# Side-chain swaps in a minibinder against ribosomal protein uS8c

The site on the small ribosomal subunit protein uS8c of green plants (Viridiplantae) poses a problem of mixed chemistry. Leucine, isoleucine and methionine side chains lie among lysines and glutamates, so a binder that covers the nonpolar surface also meets charges of both signs.

Target sequence: MHTIADTLTRIRNAQLRKARYVLIPKTNMAKQLVMILSNEGFLEGVEELSQKTQKVSQHFLRVSLPEQSQTTKAKPHVMKVVSRPGCRVYVNCKNIPTPRQNMSVCILSTSKGLLTNKEARLLGVGGEVLCTIW

Starting binder, 72 residues: HNENYDEKKYYRSMISYLKEIKELLKKLKKGKDREELKKKIRVLIKVARRNFSGDKKVQKILDEFEKIAEAQ

Computed backbone of the complex, before any changes:
Amino acid sequence: MHTIADTLTRIRNAQLRKARYVLIPKTNMAKQLVMILSNEGFLEGVEELSQKTQKVSQHFLRVSLPEQSQTTKAKPHVMKVVSRPGCRVYVNCKNIPTPRQNMSVCILSTSKGLLTNKEARLLGVGGEVLCTIW
Amino acid sequence: HNENYDEKKYYRSMISYLKEIKELLKKLKKGKDREELKKKIRVLIKVARRNFSGDKKVQKILDEFEKIAEAQ
Repeated sequence: MHTIADTLTRIRNAQLRKARYVLIPKTNMAKQLVMILSNEGFLEGVEELSQKTQKVSQHFLRVSLPEQSQTTKAKPHVMKVVSRPGCRVYVNCKNIPTPRQNMSVCILSTSKGLLTNKEARLLGVGGEVLCTIW
Repeated sequence: HNENYDEKKYYRSMISYLKEIKELLKKLKKGKDREELKKKIRVLIKVARRNFSGDKKVQKILDEFEKIAEAQ
């Protein structure tokens, strides 16, 4: 139901643990989300894994996290959910947020799937503002 | 039931992307707004590669579209 929020929470918790990777149950939405985050430089990579049991195949995404040196104080990325149940946030193509922070990204759910704010603006589509990452 | 609906929606989305890219490539060959059209085509191809990453046939079609766009 809240696949985006659950995925971001799993990633954030893994970052706080300084884990090398995190497993996320595969859904189309989760895959698009982590691929965007990887392409934008917030994640090191994404690979699909499957675990087969008797009659059921389970698919996971193995999301590799940026390496954290124990001697540096690199800040973990901040991921904030914007649209929530009971308080949805929609924008048309003219009102797409342009985050003012360097290297921040806003992710929207659109008729073309998940898009960054820059992609949605260029393609001229609006949608639901899911989250912001910086 | 949800599995059949999801599969039908997936194929409709795929066809819609491929059709839109083809129409933009036709406009690009006509020569107006060339650099702006290239930017839009590049983003559509990038998004389609992401949305259909497991479809080897679609990736080959997108490779061909990319070659056509960059030759202009």

All structures and binding effects described here are computed, not measured. Each variant is made from, and compared with, the working design, meaning the best design up to that point.

## L44K+S53D

L44K+S53D gives a large predicted loss. In binder helix 2, L44 rests against target K112 and L123, whereas K44 keeps only L123, which binder K40 no longer touches. In the following loop, D53 replaces serine's hydrogen bond to target K31 with a salt bridge and lies against K31 and M35. Putting a positive charge near target K112 is the likelier cause, although neither swap is tested alone.

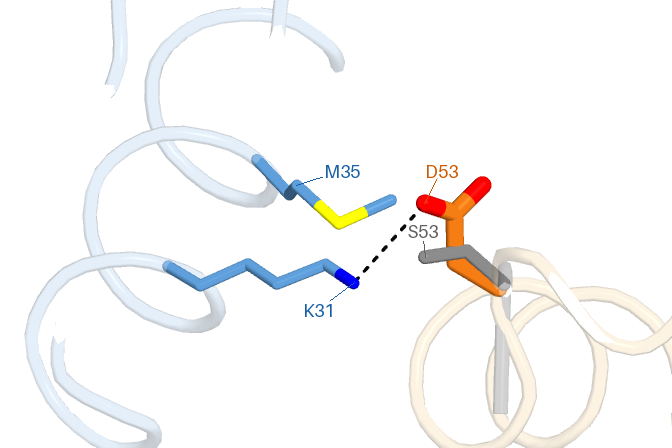
Binder swap S53D with target K31 and M35, showing the old side chain in gray, the new one in orange and target residues in blue. Each close-up shows one of several predicted models, with close polar atoms joined by dashes; the text goes by what most predictions agree on, which may be fewer bonds.

## L44H+R50Q

A large predicted loss follows L44H+R50Q. In the working design, binder R50 lies against target M35 and I36, hydrogen-bonds to the L114 backbone and pairs with E119. The variant cannot be placed reliably on the target, so its contacts are unknown. Glutamine lacks arginine's charge and histidine is more polar than leucine, and either could matter.

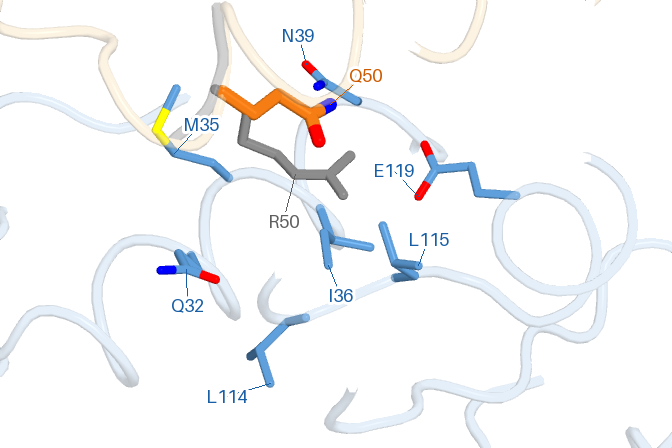
R50Q overlaid on the working design's pose, with target Q32, M35, I36, L114 and E119.

## N4S+K9R

N4S+K9R leaves predicted binding essentially unchanged. Both positions are in binder helix 1, and neither engages the target consistently before or after the swap.

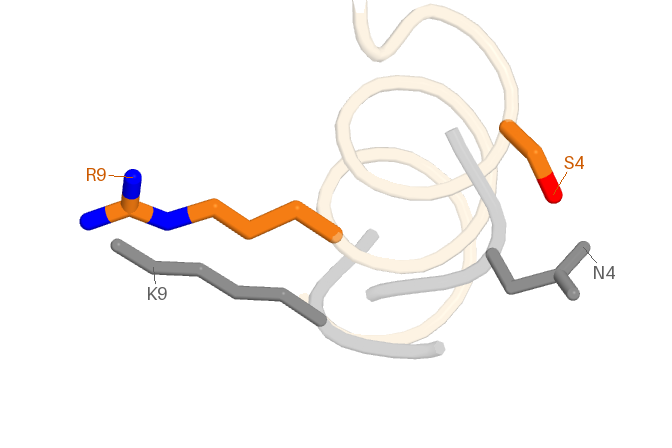
N4S+K9R, with no target residue near enough to draw.

## E20K+K46L

For E20K+K46L, the predicted loss is large. Two salt bridges disappear: binder E20 with target K112, and binder K46 with target E119. The new K20 finds no lasting partner, and L46 only grazes target N39 and E119. Complementary charge probably matters here, but the share of each bridge is unresolved.

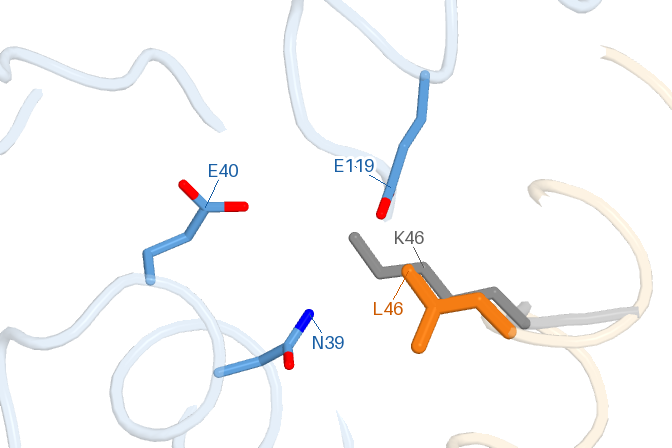
K46L beside target N39, E40 and E119.

## S53P

S53P produces a predicted loss. The binder loop gives up its hydrogen bond to target K31, and proline merely brushes K31 and M35. The missing hydroxyl may be responsible, and proline's ring may also constrain the loop unfavorably.

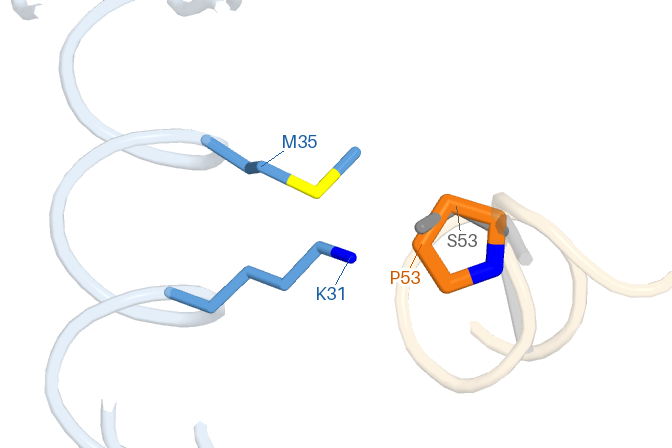
S53P beside target K31 and M35.

## R50Y

R50Y brings a large predicted loss. Tyrosine still covers target M35 and I36 but makes neither the hydrogen bond to the L114 backbone nor the E119 salt bridge. New contacts, from binder K40 to target L122 and binder N51 to target Q32, do not compensate. A rigid ring apparently substitutes poorly for arginine's polar tip in this pose.

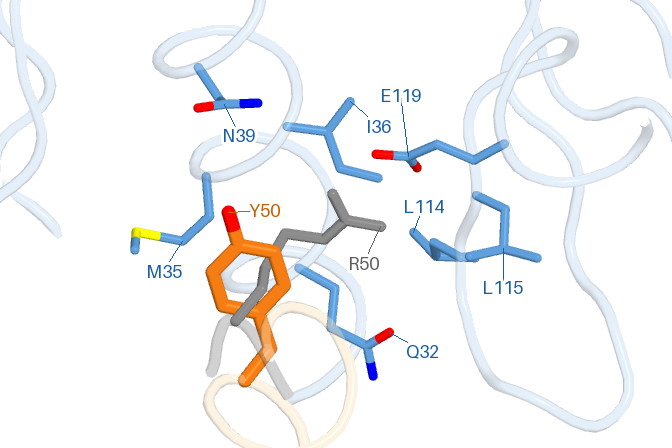
R50Y among target residues including M35, I36, L114 and E119.

## L44W

With L44W, the outcome is a predicted loss. Tryptophan touches target K112 and L123 as leucine does, but binder E20 loses its bridge to K112 and binder K40 loses contact with L123. The bulky ring may crowd these neighbors.

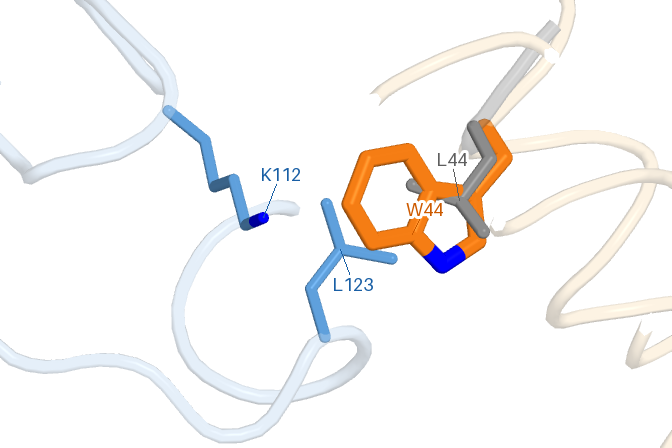
L44W with target K112 and L123.

## L44F

L44F also results in a predicted loss. Phenylalanine retains target K112 and L123, and binder K46 even gains a salt bridge to target E40, so the contacts do not explain the result. Together, the two aromatic swaps suggest that leucine's shape fits better.

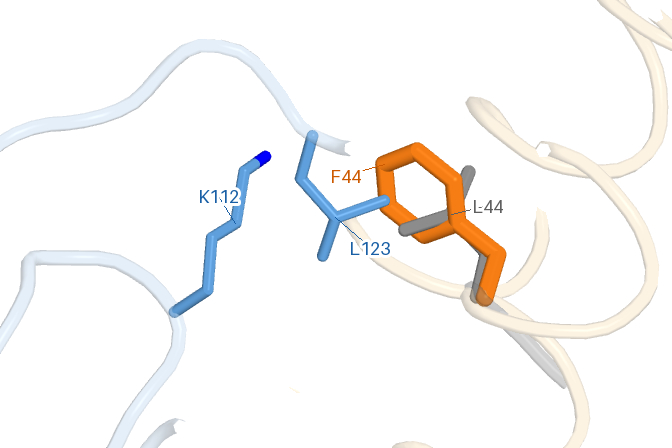
L44F with target K112 and L123.

## G54D

G54D yields a predicted gain and becomes the working design. Glycine in the binder loop hardly reaches target K31, whereas aspartate forms salt bridges with both K26 and K31. These probably outweigh repulsion from nearby target E48. Target Q32 also gains packing from binder R50 and a hydrogen bond from binder N51.

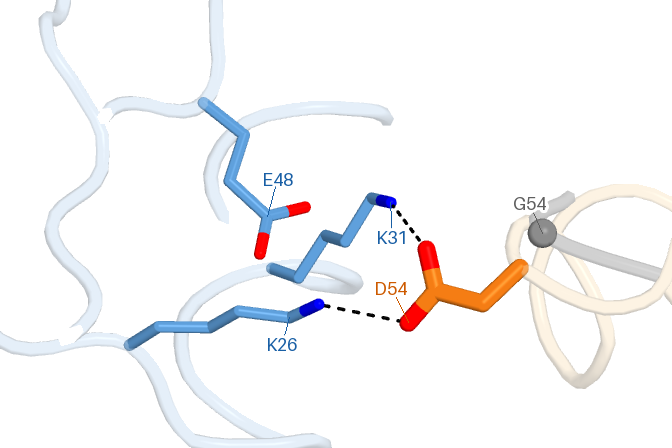
G54D with target K26, K31 and E48.

## E36K

E36K makes no appreciable difference to the prediction. Although the charge reverses, neither side chain at this position in binder helix 2 holds a contact with the target.

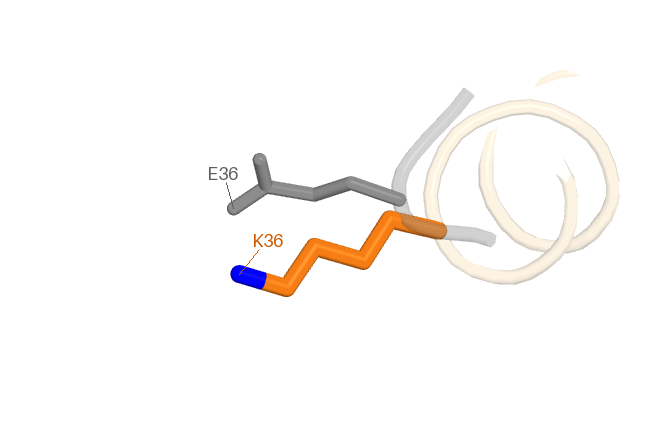
E36K, with no target residue near enough to draw.

## N51W+D54A

A predicted loss accompanies N51W+D54A. Binder N51 hydrogen-bonds to target Q32 and the K112 backbone, while W51 only leans on Q32, and A54 forfeits both lysine bridges. The pose shifts, with binder K46 gaining a bridge to target E40 and binder S53 losing its bond to target K31, among other changes. The lost polar contacts plausibly explain the outcome, though the two swaps cannot be separated.

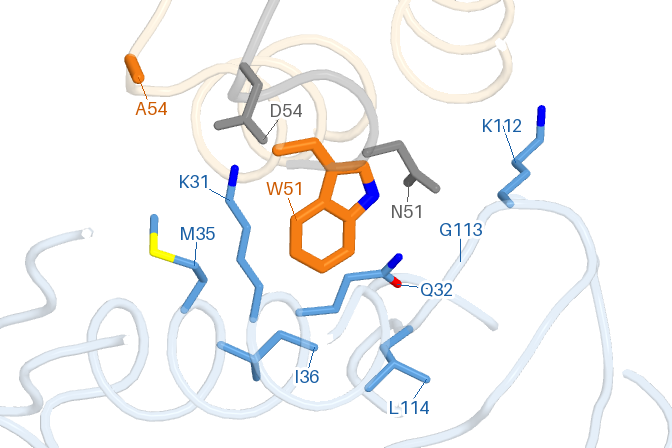
N51W+D54A with target residues including K31, Q32 and K112.

## Y17N+R50N

Y17N+R50N is predicted to be roughly neutral and is not carried forward. Binder N17 keeps tyrosine's hydrogen bond to the target K112 backbone without its packing, and N50 retains only target M35 of arginine's partners. The binder repositions, losing hydrogen bonds from N51 and S53, while its H1, D6 and E7 reach target Y90, M29 and N28, respectively. These new contacts may offset the losses, so the need for R50 may depend on the pose.

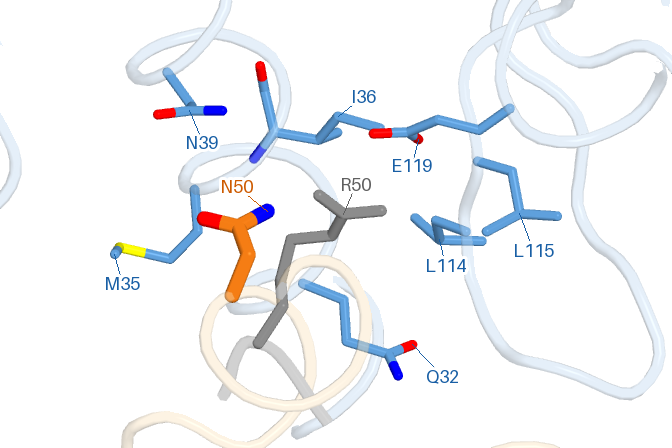
R50N among target residues including Q32, M35, I36, L114 and E119.

## K39H

The prediction holds steady with K39H. Histidine in binder helix 2 sits against target L122 as lysine does, suggesting that this contact needs no full positive charge. Binder V43 loses target L123 and binder N51 loses its bond to target Q32, without evident cost.

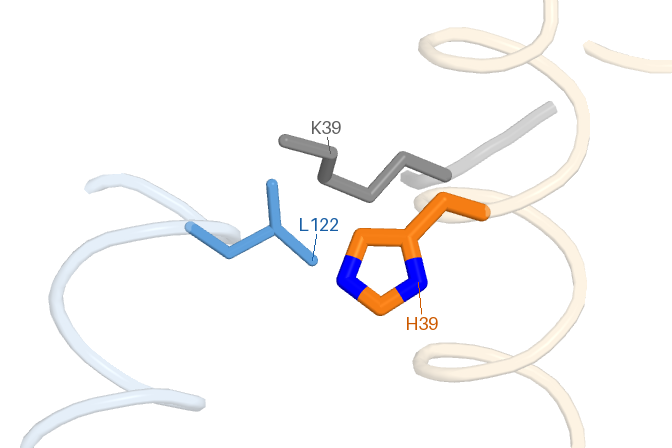
K39H beside target L122.

## Y17F+E36R

Y17F+E36R gives a predicted gain, and both swaps enter the working design. In binder helix 1, F17 still lies against target K112 but lacks the hydroxyl to bond with its backbone. Binder N51 also loses its bond to target Q32, and R36, like the glutamate it replaces, has no persistent partner. The contacts thus offer no clear explanation. Phenylalanine may be cheaper to bury, or arginine may act through overall charge, but neither swap is isolated.

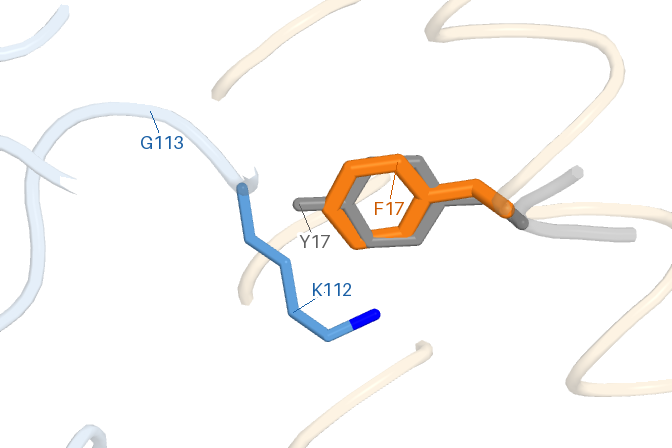
Y17F with target K112 and G113.

## K46R

Neither gain nor loss is predicted for K46R. Arginine preserves the salt bridge from binder helix 2 to target E119, so either positive side chain appears to serve.

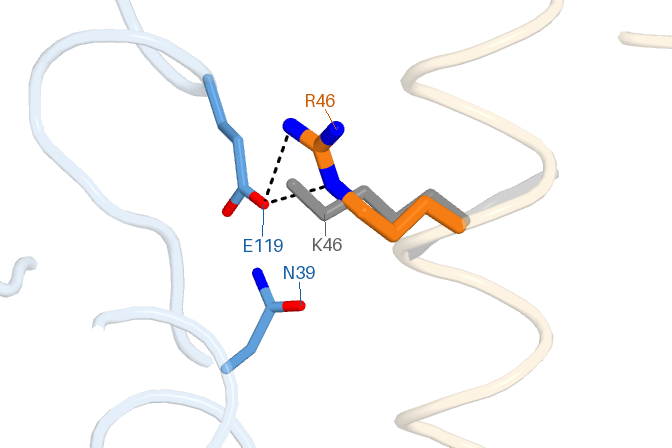
K46R with target N39 and E119.

## E35R

E35R leaves the prediction about where it stands. This position in binder helix 2 has no stable target contact with either charge.

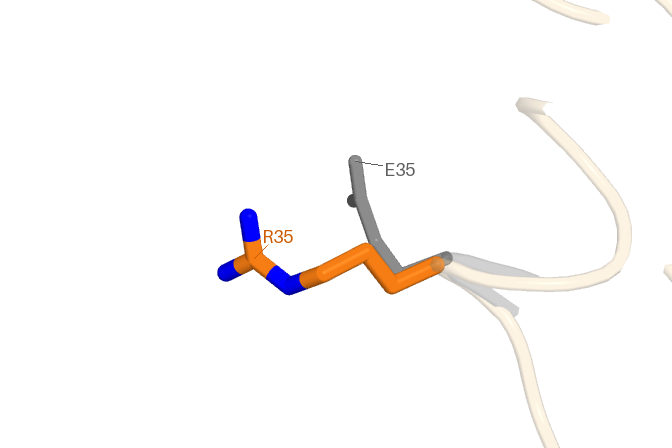
E35R, with no target residue near enough to draw.

## K46R+K57E

For K46R+K57E, predicted binding is essentially unchanged. Binder R46 again takes over lysine's bridge to target E119, while position 57 in binder helix 3 has no regular target partner as lysine or glutamate.

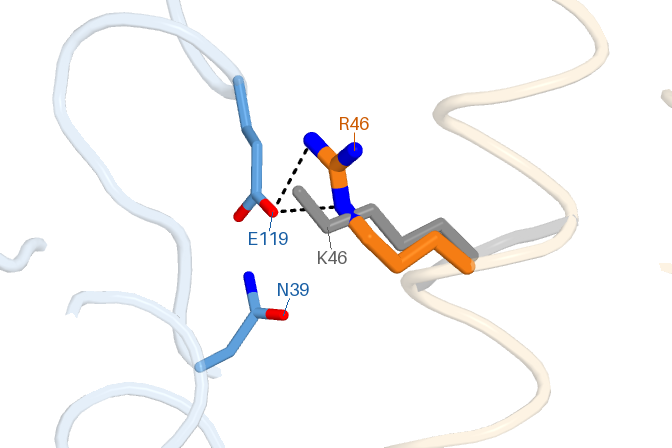
K46R beside target N39 and E119.

## Y17F+E36R+G54D

The best design overall carries Y17F+E36R+G54D. It shows a predicted gain over the starting binder, and its interface is modelled with confidence.

Final sequence: HNENYDEKKYYRSMISFLKEIKELLKKLKKGKDRERLKKKIRVLIKVARRNFSDDKKVQKILDEFEKIAEAQ

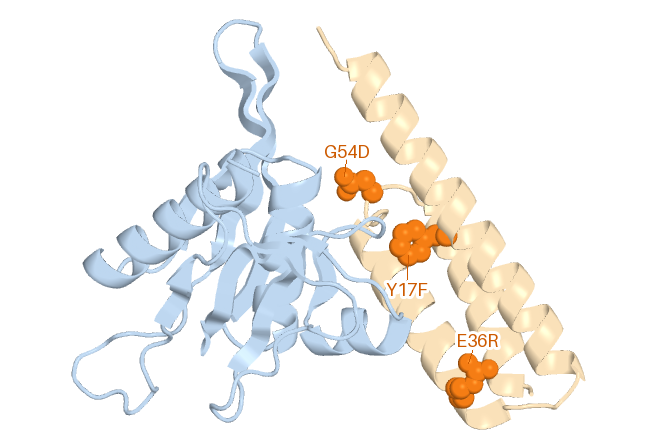
The whole final complex, with the target pale blue, the binder pale orange and the side chains of Y17F+E36R+G54D as orange spheres.

## What the target wants from a binder

The predictions favor a helix that lays compact aliphatic side chains over the target's nonpolar surface. Binder V43, L44 and V47 together cover target L115, L122 and L123, although only position 44 is varied among these. Binder F17 and L44 both rest on target K112.

Around this patch, the predictions favor matched charges: binder E20 for target K112, lysine or arginine at binder position 46 for target E119, and binder D54 for target K26 and K31. The last is the only gain traced to a single swap. Binder R50 combines packing, a backbone hydrogen bond and a salt bridge, while the small polar N51 and S53 add hydrogen bonds.

The predictions disfavor aromatic rings at binder position 44, tyrosine at 50 and proline at 53. They also disfavor the paired swaps that make position 44 polar or remove the charge pairs at 20 and 46 or at 54. Replacement of R50 is tolerated only in Y17N+R50N, with a shifted pose. Binder positions 4, 9, 35, 36 and 57 lack lasting target contacts and tolerate the swaps tried.